The target is the diphthamide biosynthesis enzyme Dph2 from Methanomicrobiales, possibly a single domain of it.

Target sequence: EPIQLPYETPSLDNVIPLLKGPVIGLISTIQHAPSLPQLAEELRKHGFQPIIAPSSPRTPCPGQVLGCTYAAARDTGVAEILYLGTGVFHPIGSGIATGARVITLDPFNGEAGLVETDRLLRRRFAVIEKARSADSFGIIVSQKCGQNRMKLAEELLLLDPRASIVLLREVTPDQLLNLGFPCYVNTACPRLSLDDQIRFPVPVLSPPEFEILCGRRHWDDYTIDEIRS

Starting minibinder sequence: MRRLNDSSDDLVVIINRNSIELKPSPNVSSEFLEEAIDFIVERVPDEDLKKELRKEFREIMKSGIPNLEVVDLIQEKLDDLGYEIFFRRF

Co-folded model of the target and the binder:
């Protein structure tokens, strides 16, 4: 059973110059979310007005984000968000989901940075453009609990007659290669289509990306895939 | 990852506007077969047809024939019913 230990707030020396404030939404993953109240106290000492969104069914800690939902970022309602944690996936996703300015703070060493979403968006644009040459699409539905979005898959099926729903238990590169579609649309775990660590043999689009390919969503309205309760 | 790991007992269901296709692994398990069939039957909008199909498919699955032959028989029934069983109201 994993133990979540609160950390002392790192030095704010590197992050304060990056913050515009005064209102700042605070988010983190479960690992560091327990430290957000202490971070908020330190930010108030510097004149900021931190907001931590309440917990939700999928994110039991206030301010918590996951790879499948950015509700905590959206629910702050603010234009500037501070992410406490390491790594770039969750802060980038939060920026795309909200349009907010996102700053990161490393809880261990105090390093801070402004999040850029352009690299991910350029990669996804390229994947969509590669997928335009596909003459058929496999819309992936996973039977695993928590990943089954069959109603969404049915809506996507209606966007293009070249699409088929593919019901799978496990979604792996080998399964997708065996099925032989030139392009897939992922309605399983939202992170699956975006994770750089998984090397799929053909384009795997998110639902909003398939909508863009089909002409039902403009690129300017790009959004990150997430499961909304 | 390579196809050599396809030792699964899976059943893949492919659904498009015109058909339902069952693609079994050679060692498809009774559990996965039942799950896929239950999924298909639950989507039938006509309650009388749904009950009839559930009964018929359960009898086929209990018949003692190999699972691949069960898949073949169920596929034949789905082909006879056609596209209509998922999209009658569309």
């Amino acid at each position: 059973e994993p133990i979540q230990l609160p950390y002392e707030t790192p030095s704010l020396d590197n992050v304060i110059p990056l913050l515009k404030g005064p209102v700042i939404g605070l988010i983190s993953t479960i690992q560091h979310a327990p430290s957000l109240p202490q971070l908020a106290e330190e930010l108030r000492k510097h004149g900021f007005q931190p907001i931590i969104a309440p917990s939700s069914p999928r994110t039991p800690c206030p301010g918590q984000v996951l790879g499948c939902t950015y509700a905590a970022a959206r629910d702050t309602g603010v234009a500037e968000i501070l992410y406490l944690g390491t790594g770039v996936f969750h802060p980038i996703g939060s920026g795309i989901a909200t349009g907010a300015r996102v700053i990161t703070l490393d809880p261990f060493n105090g390093e801070a940075g402004l999040v850029e979403t352009d690299r991910l968006l350029r990669r996804r644009f390229a994947v969509i453009e590669k997928a335009r040459s596909a003459d058929s699409f496999g819309i992936i539905v996973s039977q695993k609990c928590g990943q089954n979005r069959m109603k969404l898959a049915e809506e996507l099926l209606l966007l293009d007659p070249r699409a088929s729903i593919v019901l799978l238990r496990e979604v792996t590169p080998d399964q997708l290669l065996n099925l032989g579609f030139p392009c897939y649309v992922n309605t399983a775990c939202p992170r699956l289509s975006l994770d750089d660590q998984i090397r799929f043999p053909v384009p795997v689009l998110s639902p909003p990306e398939f909508e863009i390919l089909c002409g039902r969503r403009h690129w300017d309205d790009y959004t990150i895939d997430e499961i909304r309760s | 990852m390579r196809r050599l790991n396809d030792s699964s007992d899976d059943l893949v269901v492919i659904i498009n506007r015109n058909s339902i296709e069952l693609k079994p692994s050679p060692n498809v398990s009774s559990e996965f077969l039942e799950e896929a069939i239950d999924f298909i039957v639950e989507r039938v909008p006509d309650e009388d047809l749904k009950k009839e199909l559930r009964k018929e498919f359960r009898e086929i699955m209990k018949s003692g024939i190999p699972n691949l032959e069960v898949v073949d028989l169920i596929q034949e029934k789905l082909d006879d019913l056609g596209y209509e069983i998922f999209f009658r109201r569309f």

Every structure and binding outcome here comes from computation, not experiment.

Round 1 makes two substitutions in the binder's first strand, I14N and N16W. I14 grazes target S164, I165 and L179, and N16 rests against target S164. The variant ranks far lower and is dropped. It cannot be placed on the target with confidence, so there are no new contacts to interpret. Either lost hydrophobicity at 14 or added bulk at 16 could disturb the neighboring backbone bonds that pair this strand with the target.

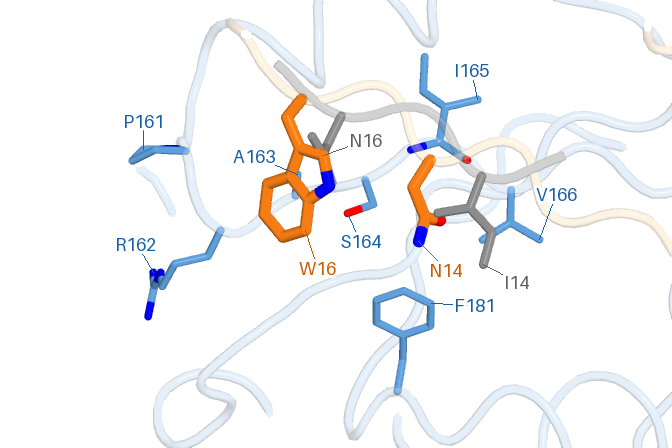
I14N and N16W near target S164, I165 and F181, with old side chains gray, new ones orange and target residues blue. Dashes in these pictures mark polar contacts in a single prediction; the discussion ignores those that don't recur across predictions.

Round 2 tries A36S in the binder's first helix, where the alanine has no stable target contact. The substitution is expected to enhance affinity and becomes the baseline. S36 hydrogen-bonds to target Q143 and R169, and the backbone of binder F32 gains a bond to R169. A small hydroxyl probably suits this spot because it reaches two polar partners with little added bulk.

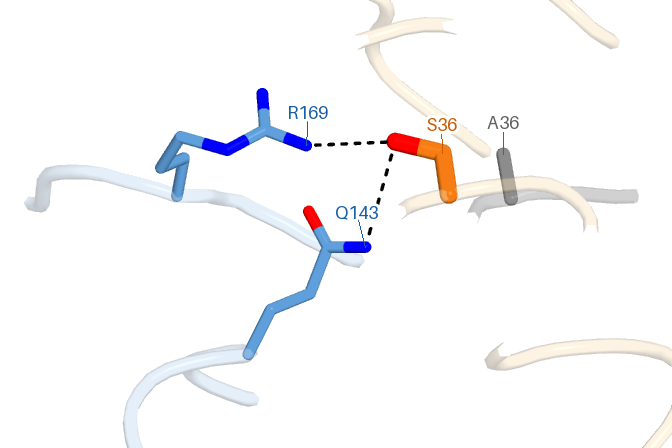
A36S with target Q143 and R169.

Round 3 combines R2Y and E35Y. Binder R2, in the N-terminal loop, brushes target N178, while E35, in the first helix, forms a salt bridge with target R169. The pair is predicted to bind more weakly and is set aside. Y2 has no lasting contact, Y35 lies against target Q143, and the binder shifts. R169 loses the salt bridge and its bonds to binder F32 and S36. The missing charge is a plausible cause, though this round cannot separate the substitutions.

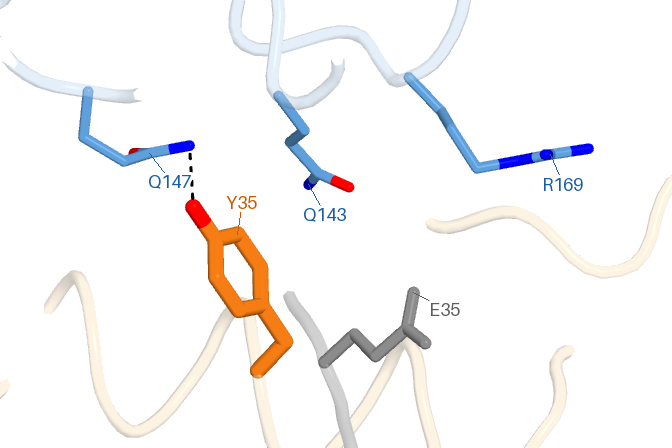
E35Y with target Q143, Q147 and R169.

Round 4 pairs R2H with I14V. R2 lightly touches target N178, and I14 does the same with target S164 and I165. The ranking hardly moves, so the baseline stays. H2 makes no steady contact, while V14 keeps the light contacts and grazes target F181. Valine, another branched hydrophobic residue suited to strands, seems an adequate replacement, and R2 appears dispensable.

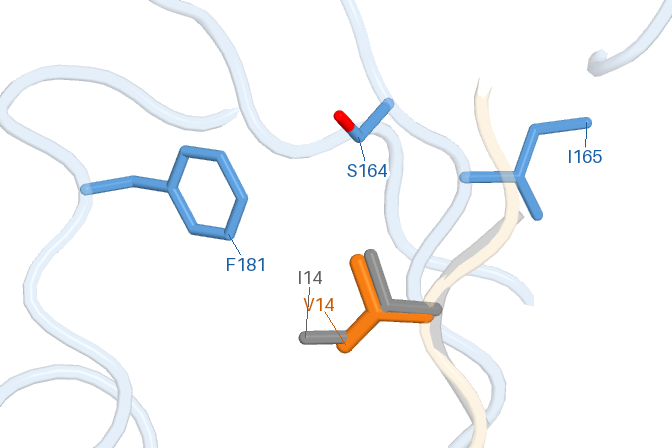
I14V with target S164, I165 and F181.

Round 5 tests E35V alone, again replacing the salt-bridge partner of target R169. It is predicted to diminish binding and is not kept. V35 only skims target Q143, and the bonds from binder F32 and S36 to R169 disappear. A new contact between binder F87 and target L158 does not compensate. Together with round 3, this suggests that the carboxylate holds R169 where its other partners can reach it.

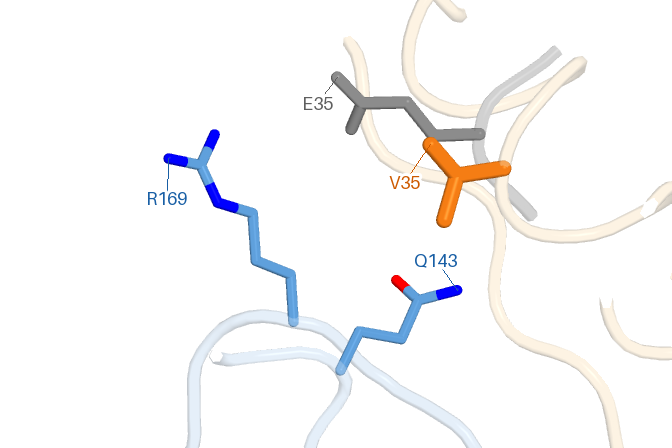
E35V with target Q143 and R169.

Round 6 introduces F87Y in the binder's C-terminal loop, where F87 has no consistent target contact in the baseline. Predicted binding is essentially unchanged, and the baseline stands. Y87 is equally unengaged, so its hydroxyl apparently finds no partner.

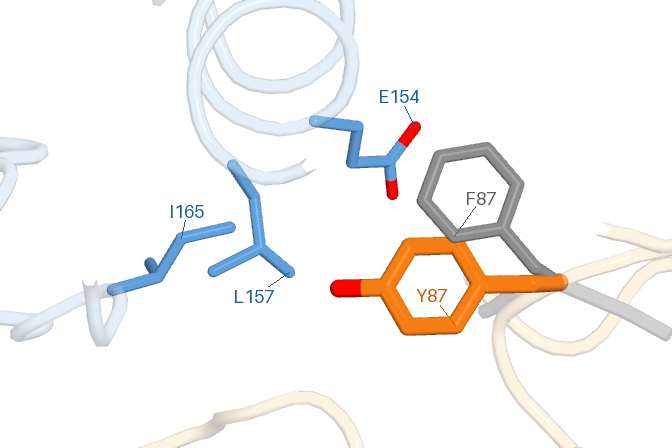
F87Y with target E154, L157 and I165.

Round 7 makes F90M at the binder's C-terminus, replacing a ring that rests on target L157. The variant ranks about level and is not adopted. M90 makes no stable contact, but binder F87 now leans on L157, perhaps standing in for the lost ring.

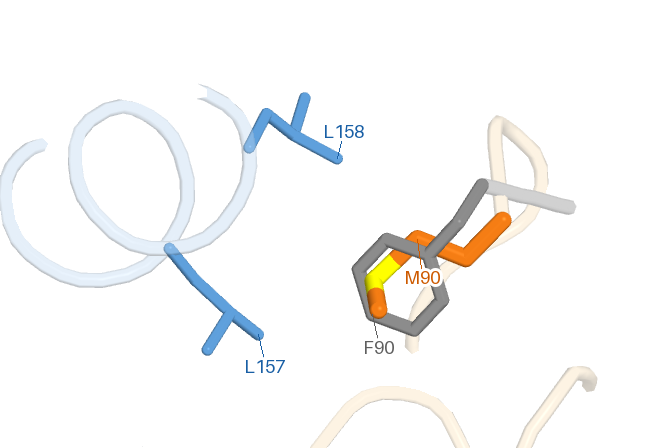
F90M with target L157 and L158.

Round 8 combines F90M with L4K. Binder F90 sits against target L157, and L4, in the N-terminal loop, has no regular target contact. Expected affinity is about the same, leaving the baseline in place. K4 stays unengaged, and this time M90 settles on target L158. The tail seems to have several comparable ways of covering these leucines.

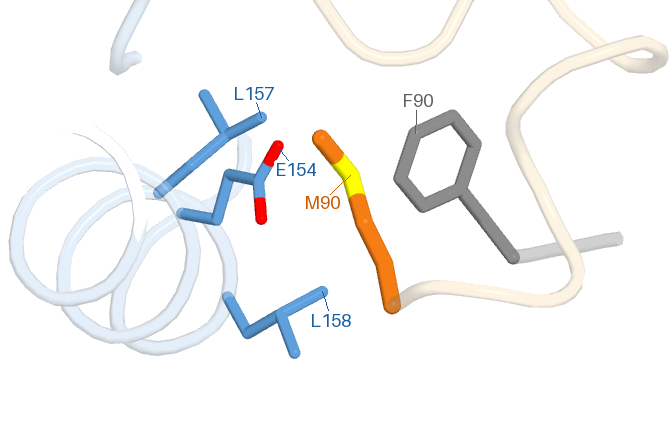
F90M with target E154, L157 and L158, the old binder overlaid on the new pose.

Round 9 makes S36A and F39W in the first helix. S36 bonds to target Q143 and R169, and F39 packs against target L167. This combination ranks lower and is discarded. W39 contacts target M150 and L167, but A36 has no partner and binder F32 loses its backbone bond to R169. Undoing round 2 could explain the drop, leaving the tryptophan's own effect unknown.

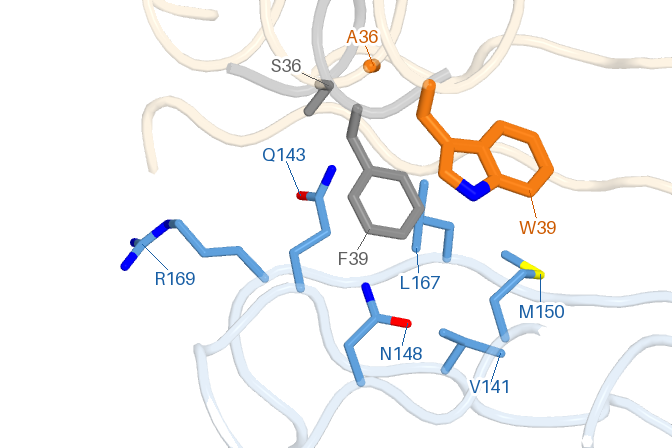
S36A and F39W with target Q143, M150, L167 and R169.

Round 10 tests L11D in the first strand, where the leucine grazes target Q143, L167 and R169. The substitution is expected to reduce affinity, so L11 stays. D11 forms a salt bridge with R169, but the pose shifts and binder F32 loses both its packing and its backbone bond to that arginine. Binder N16 trades packing on target S164 for a hydrogen bond. The new charge pair probably disrupts a better arrangement around R169.

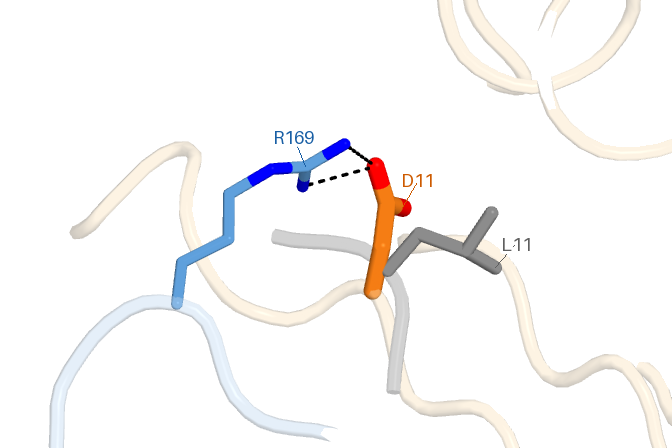
L11D with target R169.

Round 11 joins two loop substitutions, R17Y and F87T. R17 bonds to the backbone of target L158 and lies against target P161, while F87 has no steady contact. The variant is predicted to bind about as tightly and is not carried forward. Y17 packs on L158, T87 remains free, and binder N16 gains a hydrogen bond to target S164. These contacts may offset what the arginine provided.

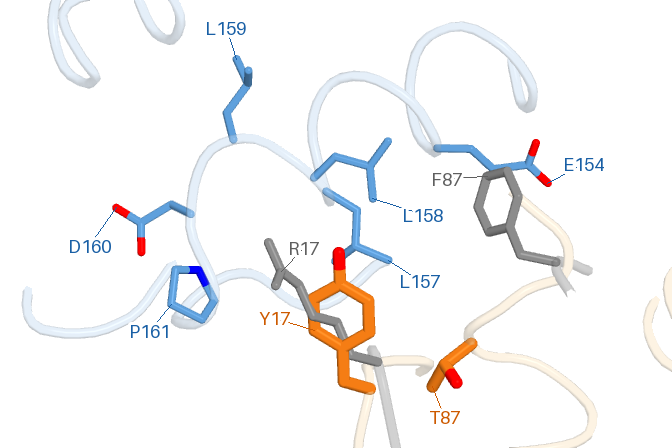
R17Y and F87T with target L157, L158 and P161.

Round 12 tries V12Y in the first strand, where the valine sits against target L168. Binding is predicted to be weaker, and the baseline holds. Y12 reaches target L168, Q175 and L179, yet binder S36 loses both its bonds and F32 loses its bond to target R169. The larger contact seems to come at the cost of the helix's fit.

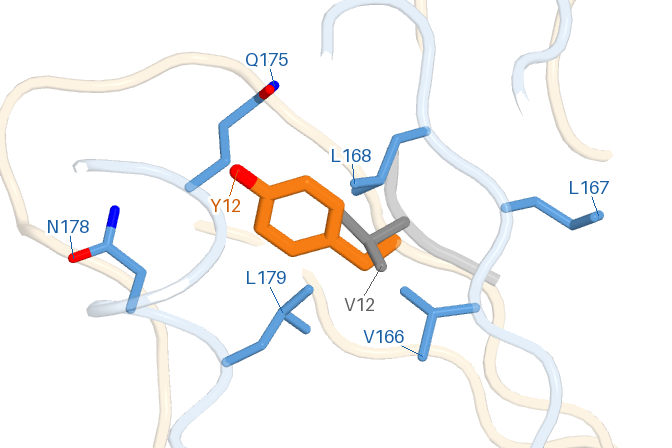
V12Y with target L168, Q175 and L179.

Round 13 pairs R3K with V12N. Binder R3, in the N-terminal loop, has no stable target contact, and V12 packs on target L168. The pair ranks lower and is dropped. K3 stays free, while N12 keeps the L168 contact and bonds to target Q175. Binder F32 and S36 again lose their bonds to target R169. Although R3K is not tested alone, both results at position 12 suggest that a compact, branched hydrophobic residue best seats the strand.

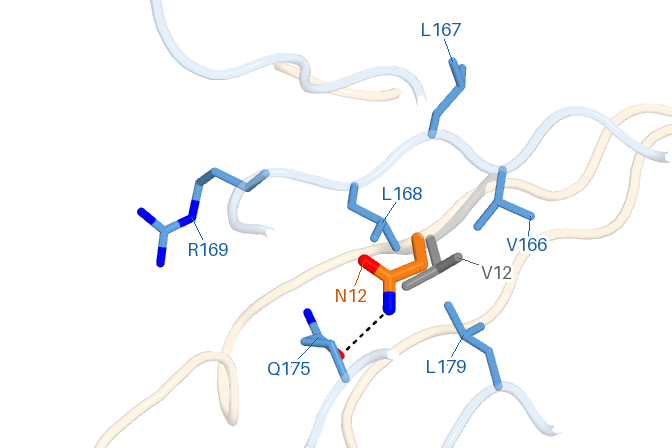
V12N with target L168, R169, Q175 and L179.

Round 14 makes N5A and F39I. Loop residue N5 brushes target N178, and helix residue F39 rests on target L167. Predicted affinity changes little, so neither is kept. A5 has no steady contact, while I39 packs on target Q143 and L167. Covering the leucine apparently does not require an aromatic ring.

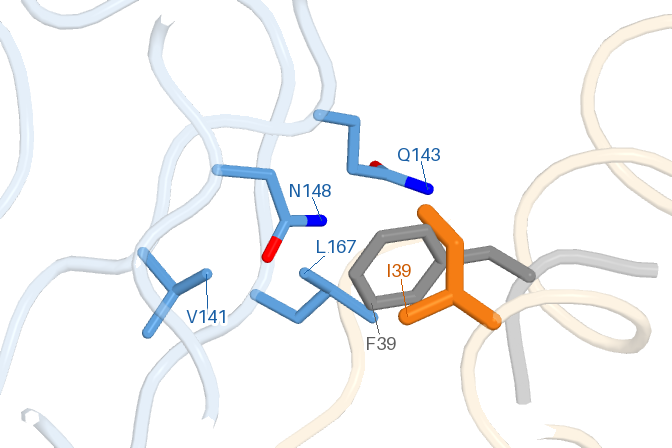
F39I with target Q143 and L167.

Round 15 combines S36Q and I40V in the first helix. S36 bonds to target Q143 and R169, whereas I40 has no consistent target contact. The variant ranks alongside the baseline without replacing it. Q36 keeps a bond to Q143, packs on target L167 and bonds to its backbone, while V40 stays unengaged. These contacts may make up for the bonds that positions 32 and 36 no longer form with R169.

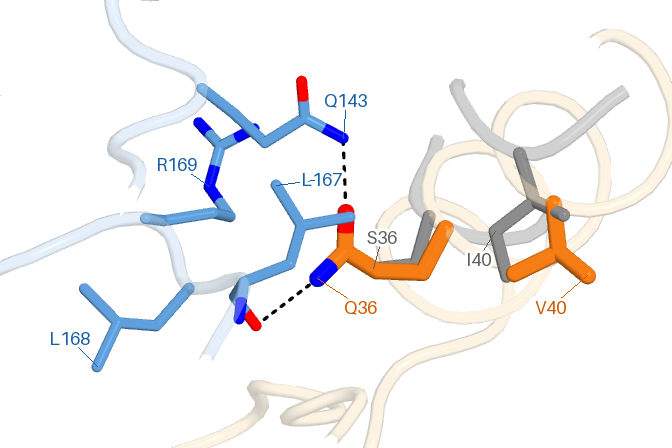
S36Q and I40V with target Q143, L167 and R169.

Round 16 makes S8T and D9G in the loop before the first strand, where neither residue has a stable target contact. The pair is predicted to boost binding and becomes the baseline. T8 and G9 make no steady contacts either, so their own contacts do not explain the gain. Glycine might let the loop settle differently, but neither substitution can be credited alone.

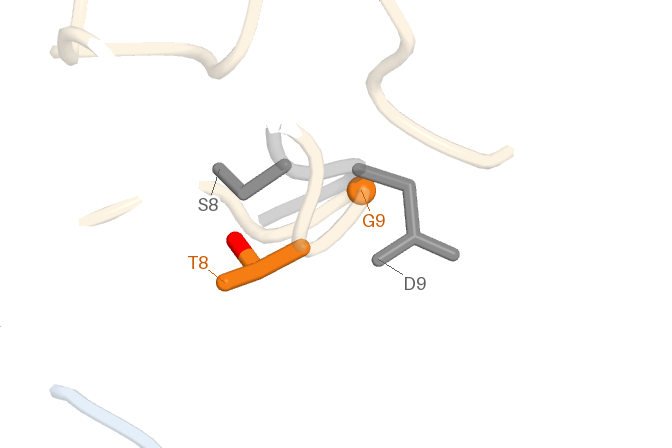
S8T and D9G, with no target residue close enough to draw.

The best design carries S8T, D9G and A36S and ranks higher than the start. In its confidently predicted interface, binder D10 also forms a salt bridge with target R169, N5 makes a backbone hydrogen bond with target N178, and I14 packs on target F181.

Final sequence: MRRLNDSTGDLVVIINRNSIELKPSPNVSSEFLEESIDFIVERVPDEDLKKELRKEFREIMKSGIPNLEVVDLIQEKLDDLGYEIFFRRF

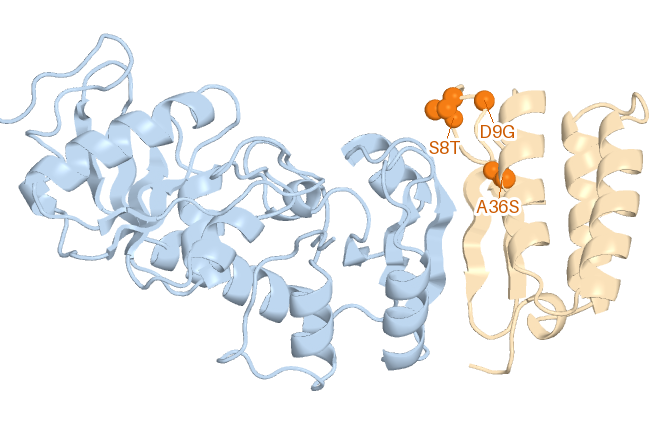
The final complex, with the target pale blue, the binder pale orange and side chains that differ from the start as orange spheres.

The predictions favor a binder strand that pairs through the backbone of V13 and I15 with target L167 and I165, with valine at 12 and a branched hydrophobic residue at 14. Beside it, the helix engages target R169 through F32, an acidic residue at 35 and a hydrogen-bonding side chain at 36, which also reaches target Q143. Serine serves there, and glutamine appears comparable. Position 39 suits phenylalanine or isoleucine against target L167. Binder R43 pairs with target E154 but is never varied. The favored loop has T8 and G9, while the tested changes at 17 and in the C-terminal tail matter little.

The predictions argue against removing the charge at 35, returning to alanine at 36, placing aspartate at 11, using bulky or polar residues at 12, and combining I14N with N16W. On this target, a new contact often fails to pay for disturbing the bonds around R169.